An antibody Fv against ribosomal protein bS6

An arginine stood out from one β-strand of the target, between a polar helix and a patch of hydrophobic side chains. The target was small ribosomal subunit protein bS6 from Verrucomicrobiae, and the binder was an antibody Fv. All structures and binding outcomes here were computational estimates, and none was measured.

Target: MKQYQGLFILNTAGNAEGADAVIADVSQAIVEFGGKVGEAQKHDHKTFARVVDKKVTSGFYATIPFECGKDDLKPLQNKLNERADVHRVLVTNA

Starting design: VH: EVQLVESGGGLVQPGGSLRLSCAASGFTISDDAMHWVRQAPGKGLEWVGALLAGGNTYYNSNLKSRFTISRDTSKNTVYLQMNSLRAEDTAVYYCAREYYSYDDYYFDYWGQGTLVTVSS VL: DIQMTQSPSSLSASVGDRVTITCRASESIFFFLSWYQQKPGKAPKLLIYNADNLQSGVPSRFSGSGSGTDFTLTISSLQPEDFATYYCKQDLSKPMTFGQGTKVEIK

The two are predicted to dock like this:
């Protein structure tokens, strides 16, 4: 099991209440895949841990720390990117 | 090495149907998202749709009722089924692989394209 | 749908010139933007991903910048082989959308 930081760009149509539901649903999807989730954090503006932290002026995103096997990361990322309530998932090492 | 080869293009009459194939080598097609992009003669690129690794499909809203993307993993091939073809569907059709790992997202490989001509 | 607007639609420049192409998104796409080069009769070729990362094998005279809604592709010293049409594409959400393209002609 390896630890990752997931940054999820949410598709909530701008509704912050929908963000909590999406975070719960995404967390459950990780658990159902066989991973473990940590404490999620919801964000209204960007604080990326990795790359471009500029000019994110709209949208909702969440960070969800999680664990899975290193060979499971690509299949898990595929599954998460297929969700209608997530635009993209960005993964970094924790 | 990764290669994508489109085939199945040709001349078809309006109202007809055509199935394009995108044969992949150098990777397993169900591991990545696969996209179709078209380009009418002298025009820009237009996204047609995608088949994601887990099987979900997305389409350009102008095309969604007439076009279907599928795959056969045993042949490592993605298909574009085009129905009720119109003259404005005349284009070169490309398939492309969407690469993503960690936070990188882009189309890293494209096929050579196959020409579809819809004409009486 | 996220609309992508490129400027200019075409340009002519001499070898050695600095060329700048802009792309504007109708809403924030963060850094999820890629640039492609297309020569006549060929498939598009990836140049830049994630707004500013140069793809392997692409000459260092190509660079990208920007985030949010405003993005730029720069060719620092135009070469004869850079005659092509350039497209931006937003990579954030489906349907994915391209800019209308910028044709670069060498004088």
């Amino acid at each position: 099991m390896k630890q990752y930081q997931g940054l999820f760009i949410l598709n909530t149509a701008g509704n912050a209440e929908g963000a909590d539901a999406v975070i719960a649903d995404v967390s459950q999807a990780i658990v159902e895949f066989g991973g473990k989730v940590g404490e999620a954090q919801k964000h209204d503006h960007k604080t990326f841990a990795r790359v471009v932290d500029k000019k994110v002026t709209s949208g909702f995103y969440a960070t969800i720390p999680f664990e899975c096997g290193k060979d499971d990361l690509k299949p898990l990322q595929n599954k998460l990117n297929e969700r209608a309530d997530v635009h993209r998932v960005l993964v970094t090492n924790a | 090495e990764v290669q994508l080869v489109e085939s199945g293009g040709g001349l078809v009459q309006p109202g007809g149907s055509l199935r394009l194939s995108c044969a992949a080598s150098g990777f397993t097609i169900s591991d990545d998202a696969m996209h179709w992009v078209r380009q009418a003669p002298g025009k820009g690129l237009e996204w047609v749709g995608a088949l994601l690794a887990g099987g979900n499909t997305y389409y350009n809203s102008n095309l969604k009722s007439r076009f279907t993307i599928s795959r056969d993993t045993s042949k490592n091939t993605v298909y574009l089924q085009m129905n009720s073809l119109r003259a404005e569907d005349t284009a070169v059709y490309y398939c492309a692989r969407e690469y993503y790992s960690y936070d990188d997202y882009y189309f890293d490989y494209w096929g050579q394209g196959t020409l579809v001509t819809v004409s009486s | 749908d996220i609309q992508m607007t490129q400027s200019p639609s075409s340009l002519s420049a001499s070898v050695g010139d600095r060329v700048t192409i802009t792309c504007r998104a109708s809403e924030s796409i963060f850094f999820f933007l890629s640039w492609y080069q297309q020569k006549p009769g060929k498939a598009p070729k990836l140049l830049i991903y994630n707004a500013d990362n140069l793809q392997s094998g692409v000459p260092s005279r190509f660079s990208g910048s920007g985030s949010g809604t405003d993005f730029t592709l720069t060719i620092s010293s135009l070469q004869p082989e850079d005659f092509a049409t350039y497209y931006c594409k937003q990579d954030l959400s489906k349907p994915m959308t391209f800019g209308q393209g910028t044709k670069v002609e060498i004088k």

Numbering runs sequentially along each chain, without an antibody scheme. Binder residues are marked VH or VL, and unmarked residues belong to the target. The arginine was Arg88. In the starting model, CDR-H2 lay against Asn78 and Glu82 on the helix, CDR-H3 spanned helix and strand, and VL covered Ile9, His87 and Leu90. Each mutant was built on the best design so far and compared with it.

1. The first mutant combined VH Leu52Asp with VL Asp91Gln. The leucine, in CDR-H2, had rested against Glu82, and the aspartate, in CDR-L3, had made a backbone hydrogen bond to Arg88. With both substitutions, predicted binding fell sharply, and the starting design was kept. No reliable pose emerged. A carboxylate beside Glu82 could have been repelled, but the two changes could not be separated.

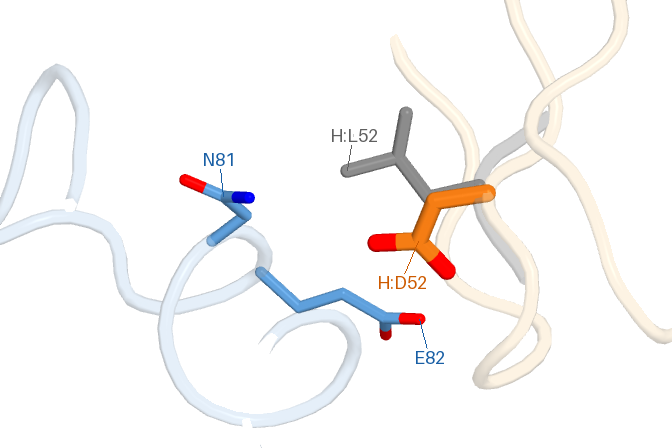
VH Leu52Asp overlaid on the earlier pose near Asn81 and Glu82, with the old side chain gray, the new one orange and target residues blue. These views use one predicted model apiece and draw its polar contacts as dashes; only those that persist from model to model count as bonds in the text.

2. VH Glu98Gln neutralized a CDR-H3 residue that had formed a salt bridge with Arg88. The complex was predicted to be much weaker, and the mutant was dropped. It could not be placed with confidence, leaving it unclear whether the lost charge or the new amide was responsible.

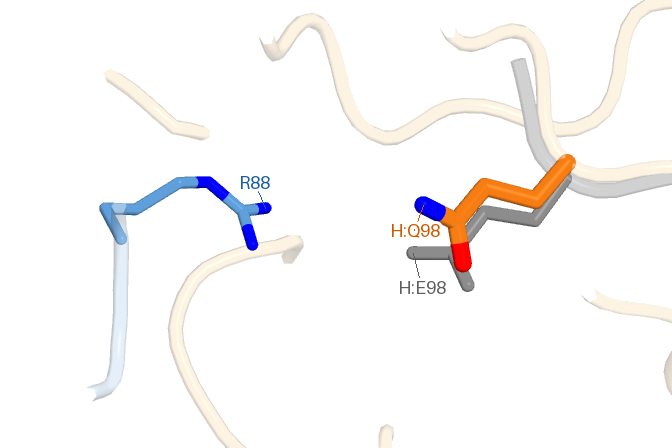
VH Glu98Gln beside Arg88.

3. VH Gly54Ala was paired with VH Tyr105Trp. The glycine's backbone had hydrogen-bonded to Glu82, while the tyrosine had packed against Asn81 and Arg88 and hydrogen-bonded to Gln77, Asn81 and the Val89 backbone. The modelled interaction was strongly disfavoured, so neither was kept. There was no dependable pose. Both substitutions added bulk and tryptophan lacks the hydroxyl, so either might have spoiled the fit.

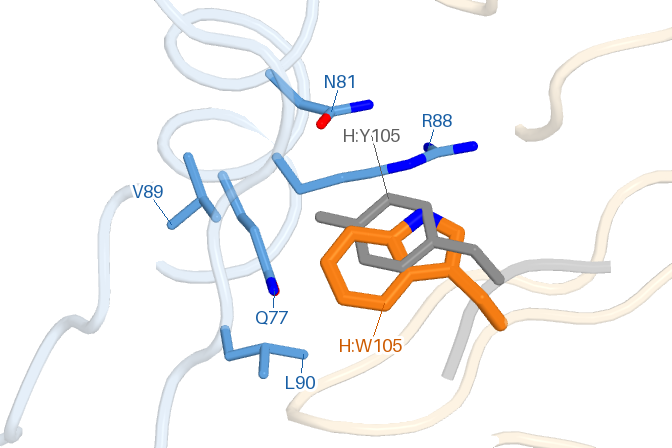
VH Tyr105Trp with Gln77, Asn81, Arg88, Val89 and Leu90.

4. VH Asn56Ser shortened a CDR-H2 residue that had leaned on Glu82 and hydrogen-bonded to its backbone. Predicted binding stayed about level, and the asparagine was retained. The serine also hydrogen-bonded to Glu82, while VL Phe30 lost touch with Val56. Either small polar residue apparently served here.

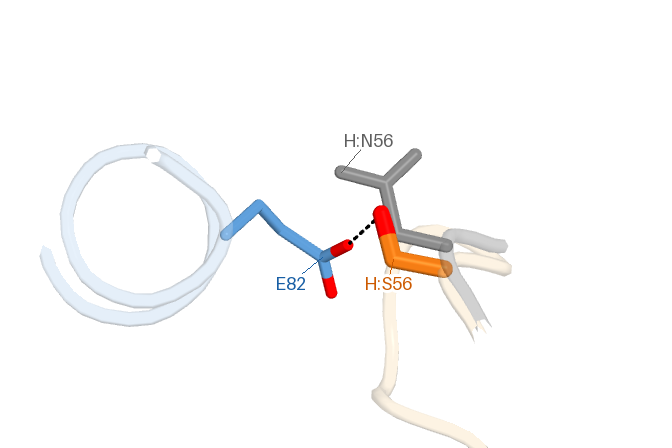
VH Asn56Ser next to Glu82.

5. VH Glu98Asp shortened the salt-bridge partner of Arg88, and VL Phe31Tyr added a hydroxyl to a CDR-L1 ring that had packed against Phe48 and Leu90. Together they gave a far weaker computed complex and were discarded. No trustworthy pose was found. The cost could have come from moving the carboxylate, from putting a polar group on a hydrophobic patch, or from both.

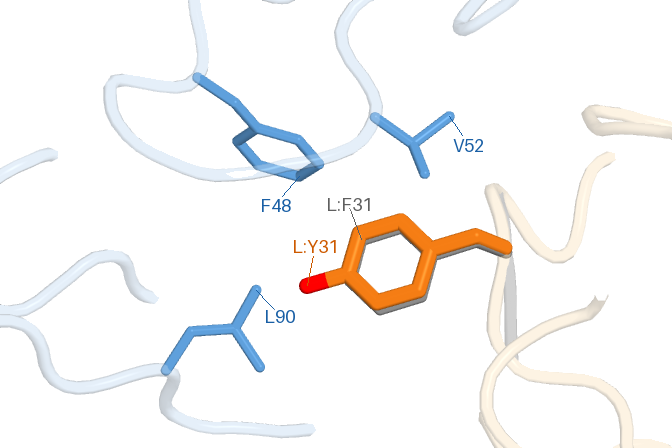
VL Phe31Tyr overlaid on the earlier pose, with Phe48, Val52 and Leu90.

6. VH Ala53Val came with VL Phe32Ile. The alanine had touched Asn78 and made a backbone hydrogen bond to Glu82, and the phenylalanine had lain against Arg88 and Leu90. The predicted interaction was favoured, and this became the best design so far. The valine preserved the alanine's contacts, while the isoleucine held on to Leu90 alone. VH Asp103 gained a main-chain hydrogen bond with Val91, and VL Phe30 reached Tyr61. Lost were the salt bridges from VH Asp32 to Lys74 and VH Asp103 to Arg50, and the hydrogen bond from VH Asp31 to Asn78. Better packing may have outweighed those losses, though neither substitution could be credited alone.

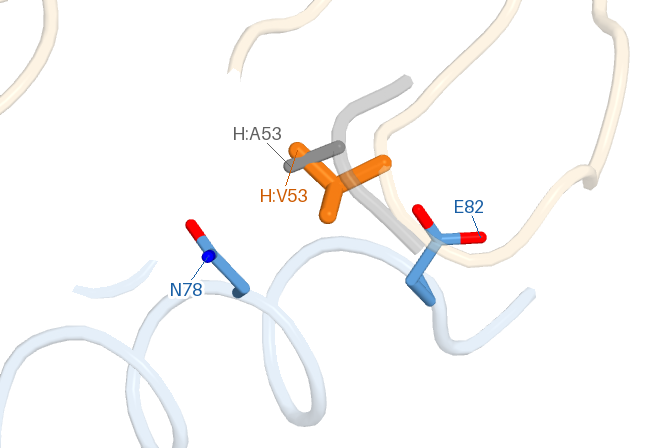
VH Ala53Val against Asn78 and Glu82.

7. VH Gly54Val put a branched side chain where the CDR-H2 backbone had bonded to Glu82. Predicted binding dropped steeply, so the glycine stayed. The mutant had no convincing pose. Taken with mutant 3, this suggested that the loop either had no room for a side chain or needed backbone angles that favour glycine.

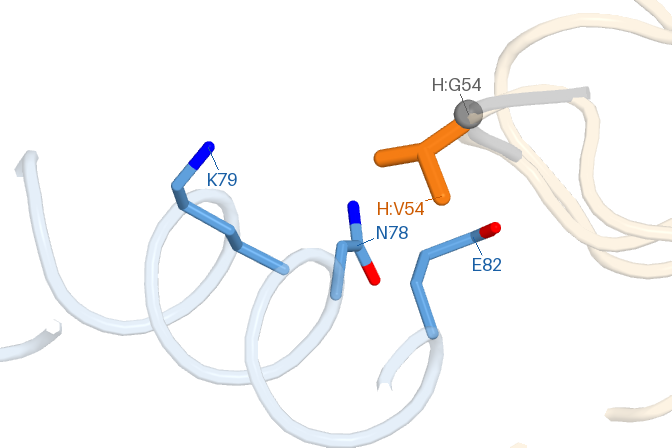
VH Gly54Val overlaid on the earlier pose, with Asn78, Lys79 and Glu82.

8. VH Leu52Ala and VL Ile32Val trimmed the side chains that had packed against Glu82 and Leu90, respectively. The modelled complex was much weaker, and the pair was rejected. Its pose was uncertain. Lost hydrophobic packing was a plausible cause, but it could not be assigned to one chain.

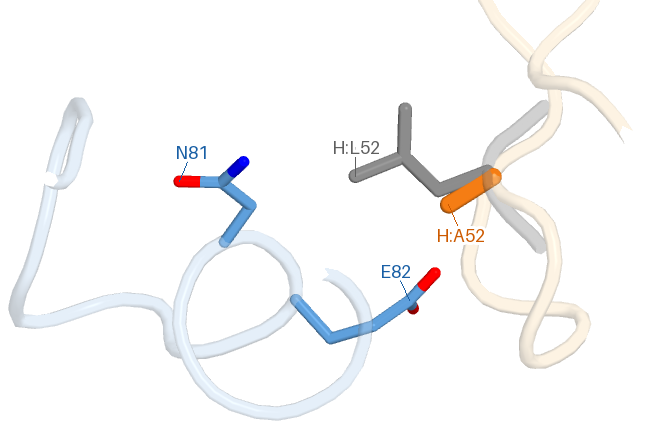
VH Leu52Ala overlaid on the earlier pose, with Asn81 and Glu82.

9. VH Tyr100Phe removed the hydroxyl from a CDR-H3 residue that had packed along Gln77, Asn78 and Asn81, hydrogen-bonding to Asn78 and, through its backbone, to Lys74. The computed interaction was heavily disfavoured, and the tyrosine remained. The phenylalanine still lay against Lys74, Gln77 and Asn78, but the hydrogen bonds and the Asn81 contact were gone. This amide-rich face of the helix seemed to need a ring with a polar tip.

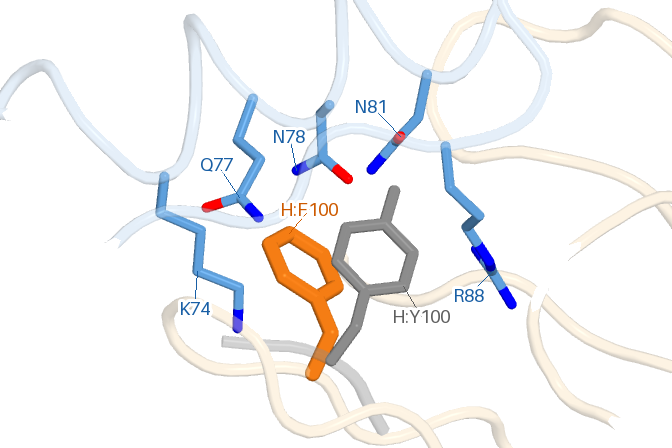
VH Tyr100Phe among Lys74, Gln77, Asn78, Asn81 and Arg88.

10. VH Glu98Asp, again shortening the partner of Arg88, was now joined by VL Asn50Glu, at a CDR-L2 position with no persistent target contact. Expected binding went down a long way, and neither was adopted. The binder could not be positioned reliably. The aspartate shared with mutant 5 came under suspicion, although it was never tested alone.

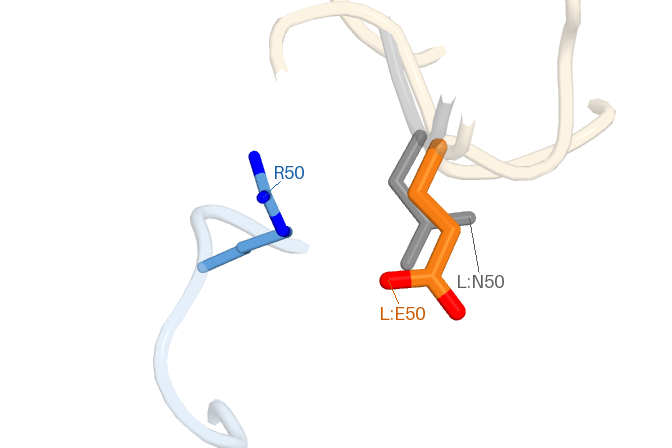
VL Asn50Glu overlaid on the earlier pose, near Arg50.

11. VH Leu52Gly removed the side chain that had rested on Glu82. The complex was predicted to be far weaker, and the leucine was kept. No credible pose remained. This single substitution implicated the position itself, probably through lost packing or a more flexible CDR-H2.

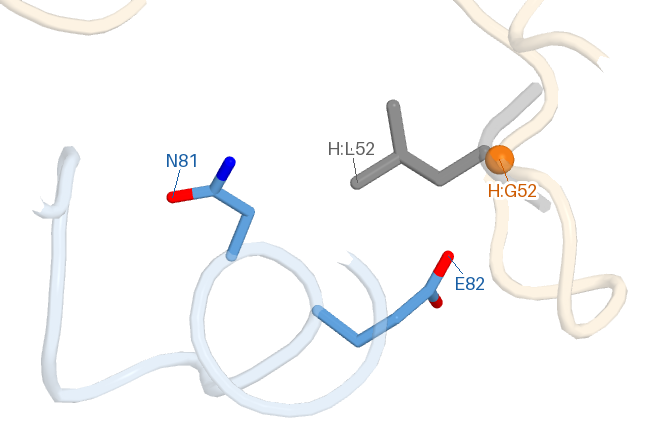
VH Leu52Gly overlaid on the earlier pose, with Asn81 and Glu82.

12. VL Ser93His enlarged a CDR-L3 residue that had sat against His87. The predicted interaction was strongly disfavoured, and the mutant was set aside. With no secure pose to inspect, crowding between the imidazole rings was only a guess.

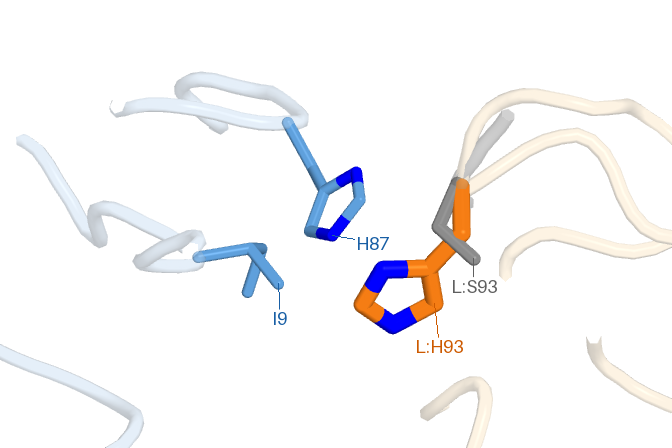
VL Ser93His overlaid on the earlier pose, with Ile9 and His87.

13. VH Val53Ser placed a small polar residue where valine had packed on Asn78 and made a backbone hydrogen bond to Glu82. Predicted binding went down, and the valine stayed. The serine only grazed those residues. Polar as the helix was, a nonpolar side chain appeared to seat better at this spot.

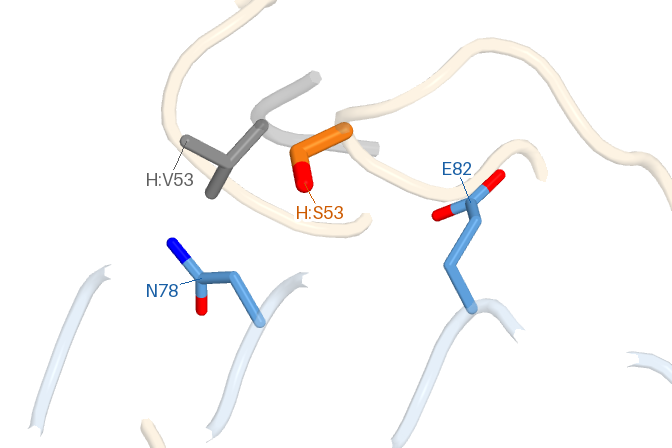
VH Val53Ser with Asn78 and Glu82.

14. VL Asn53Trp introduced a large ring at a CDR-L2 position that had made no lasting contact with the target. The modelled complex was much weaker, and the change was not kept. The tryptophan reached Leu73, Val91 and Thr92, and VL Phe31 met Leu90, but the pose moved. VH Tyr102 lost Tyr4 and Leu73, and VH Tyr100 lost its backbone bond to Lys74. The indole probably competed for surface that CDR-H3 had used to better effect.

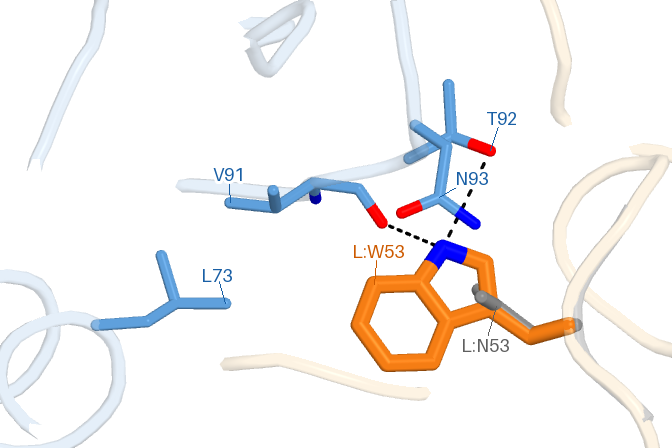
VL Asn53Trp with Leu73, Val91, Thr92 and Asn93, the old binder overlaid on the new pose.

15. VH Glu98Leu exchanged the salt-bridge partner of Arg88 for a hydrophobic residue. The predicted interaction was strongly favoured, making this the best design so far. The leucine had no consistent target contact, but the binder settled into a different pose. VH Tyr100 now packed against Arg88 and hydrogen-bonded to Asn81, and VH Asp32 recovered its salt bridge with Lys74, while VH Asn56 gave up its hydrogen bonds to Glu82. Since glutamine had fared badly in the starting design, removing the charge seemed insufficient as an explanation. Leucine may have supported a CDR-H3 shape that the polar residues did not.

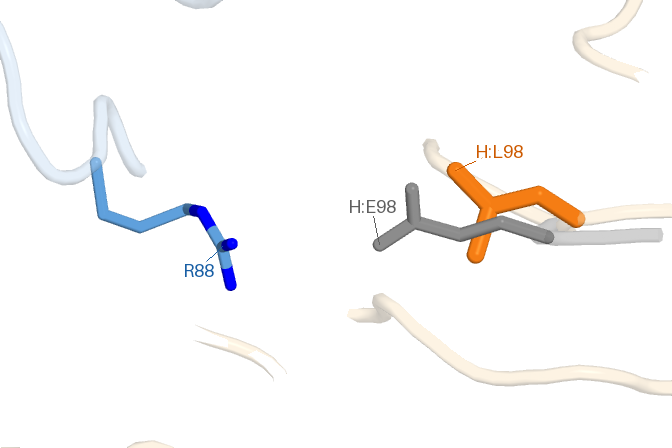
VH Glu98Leu near Arg88.

16. VL Ile32Met was combined with VL Leu92Ile. In the current pose, the isoleucine had packed against Ile9 and Arg88, and the leucine against His87. Computed binding fell markedly, so both were rejected. The methionine touched Ile9 and Leu90, and the new isoleucine met Ile9 instead of His87. As the pose shifted, VL Phe30 lost Ile9 and His87, and VH Tyr102 lost Asn93. Shape apparently mattered as well as hydrophobicity, though the blame could not be divided.

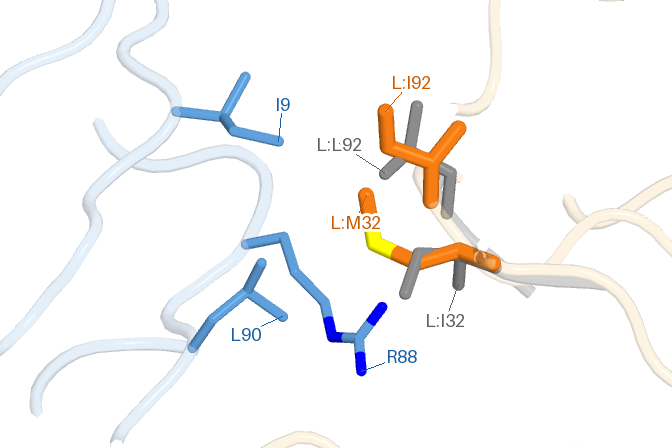
VL Ile32Met and VL Leu92Ile with Ile9, Arg88 and Leu90, the old binder overlaid on the new pose.

17. VH Leu52Val put a shorter, β-branched residue in place of the leucine against Glu82. The predicted complex was far weaker, and the mutant was dropped. It yielded no reliable pose. As every replacement here had been smaller or charged, leucine's nonpolar reach was probably what counted.

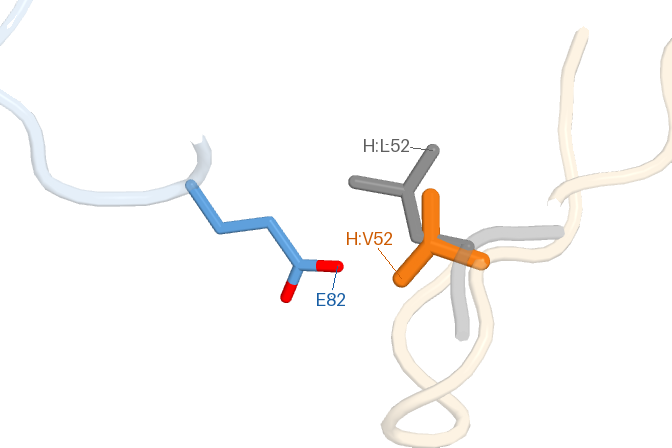
VH Leu52Val overlaid on the earlier pose, beside Glu82.

The best design overall was mutant 15, carrying VH Ala53Val, VH Glu98Leu and VL Phe32Ile. It had a confidently modelled interface and was predicted to bind far better than the starting design.

Final design: VH: EVQLVESGGGLVQPGGSLRLSCAASGFTISDDAMHWVRQAPGKGLEWVGALLVGGNTYYNSNLKSRFTISRDTSKNTVYLQMNSLRAEDTAVYYCARLYYSYDDYYFDYWGQGTLVTVSS VL: DIQMTQSPSSLSASVGDRVTITCRASESIFFILSWYQQKPGKAPKLLIYNADNLQSGVPSRFSGSGSGTDFTLTISSLQPEDFATYYCKQDLSKPMTFGQGTKVEIK

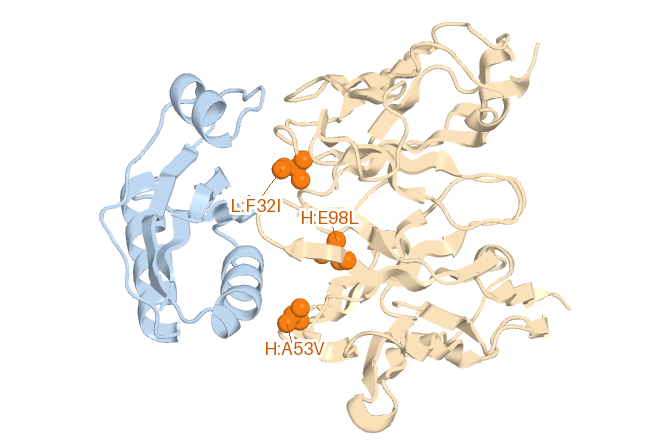
The whole final complex, with the target pale blue, the binder pale orange and side chains that differ from the start as orange spheres.

Along the helix, the predictions favoured leucine at VH 52 and glycine at VH 54 against Glu82, with a small nonpolar residue such as valine at VH 53 over Asn78. Tyrosine was preferred at VH 100, where it bridged helix and strand by hydrogen-bonding to Asn81 and the Val89 backbone. VH Tyr102, never varied, covered Leu73 and Val91 through Asn93. Around Arg88, the best model relied on packing from VH Tyr100, VH Tyr105 and VL Ile32 and a backbone hydrogen bond from VL Asp91, with leucine preferred to the salt-bridging glutamate at VH 98.

On the VL side, the favoured design placed hydrophobic residues at VL 30, 31, 32 and 92 over Ile9, Tyr61, His87 and Leu90. Its charge pairs lay at the edges, VH Asp32 with Lys74 and VL Asp52 with Lys54. The predictions argued against shrinking VH Leu52, adding a side chain at VH 54, putting serine at VH 53, removing the VH Tyr100 hydroxyl, or placing bulky rings at VL 53 or VL 93.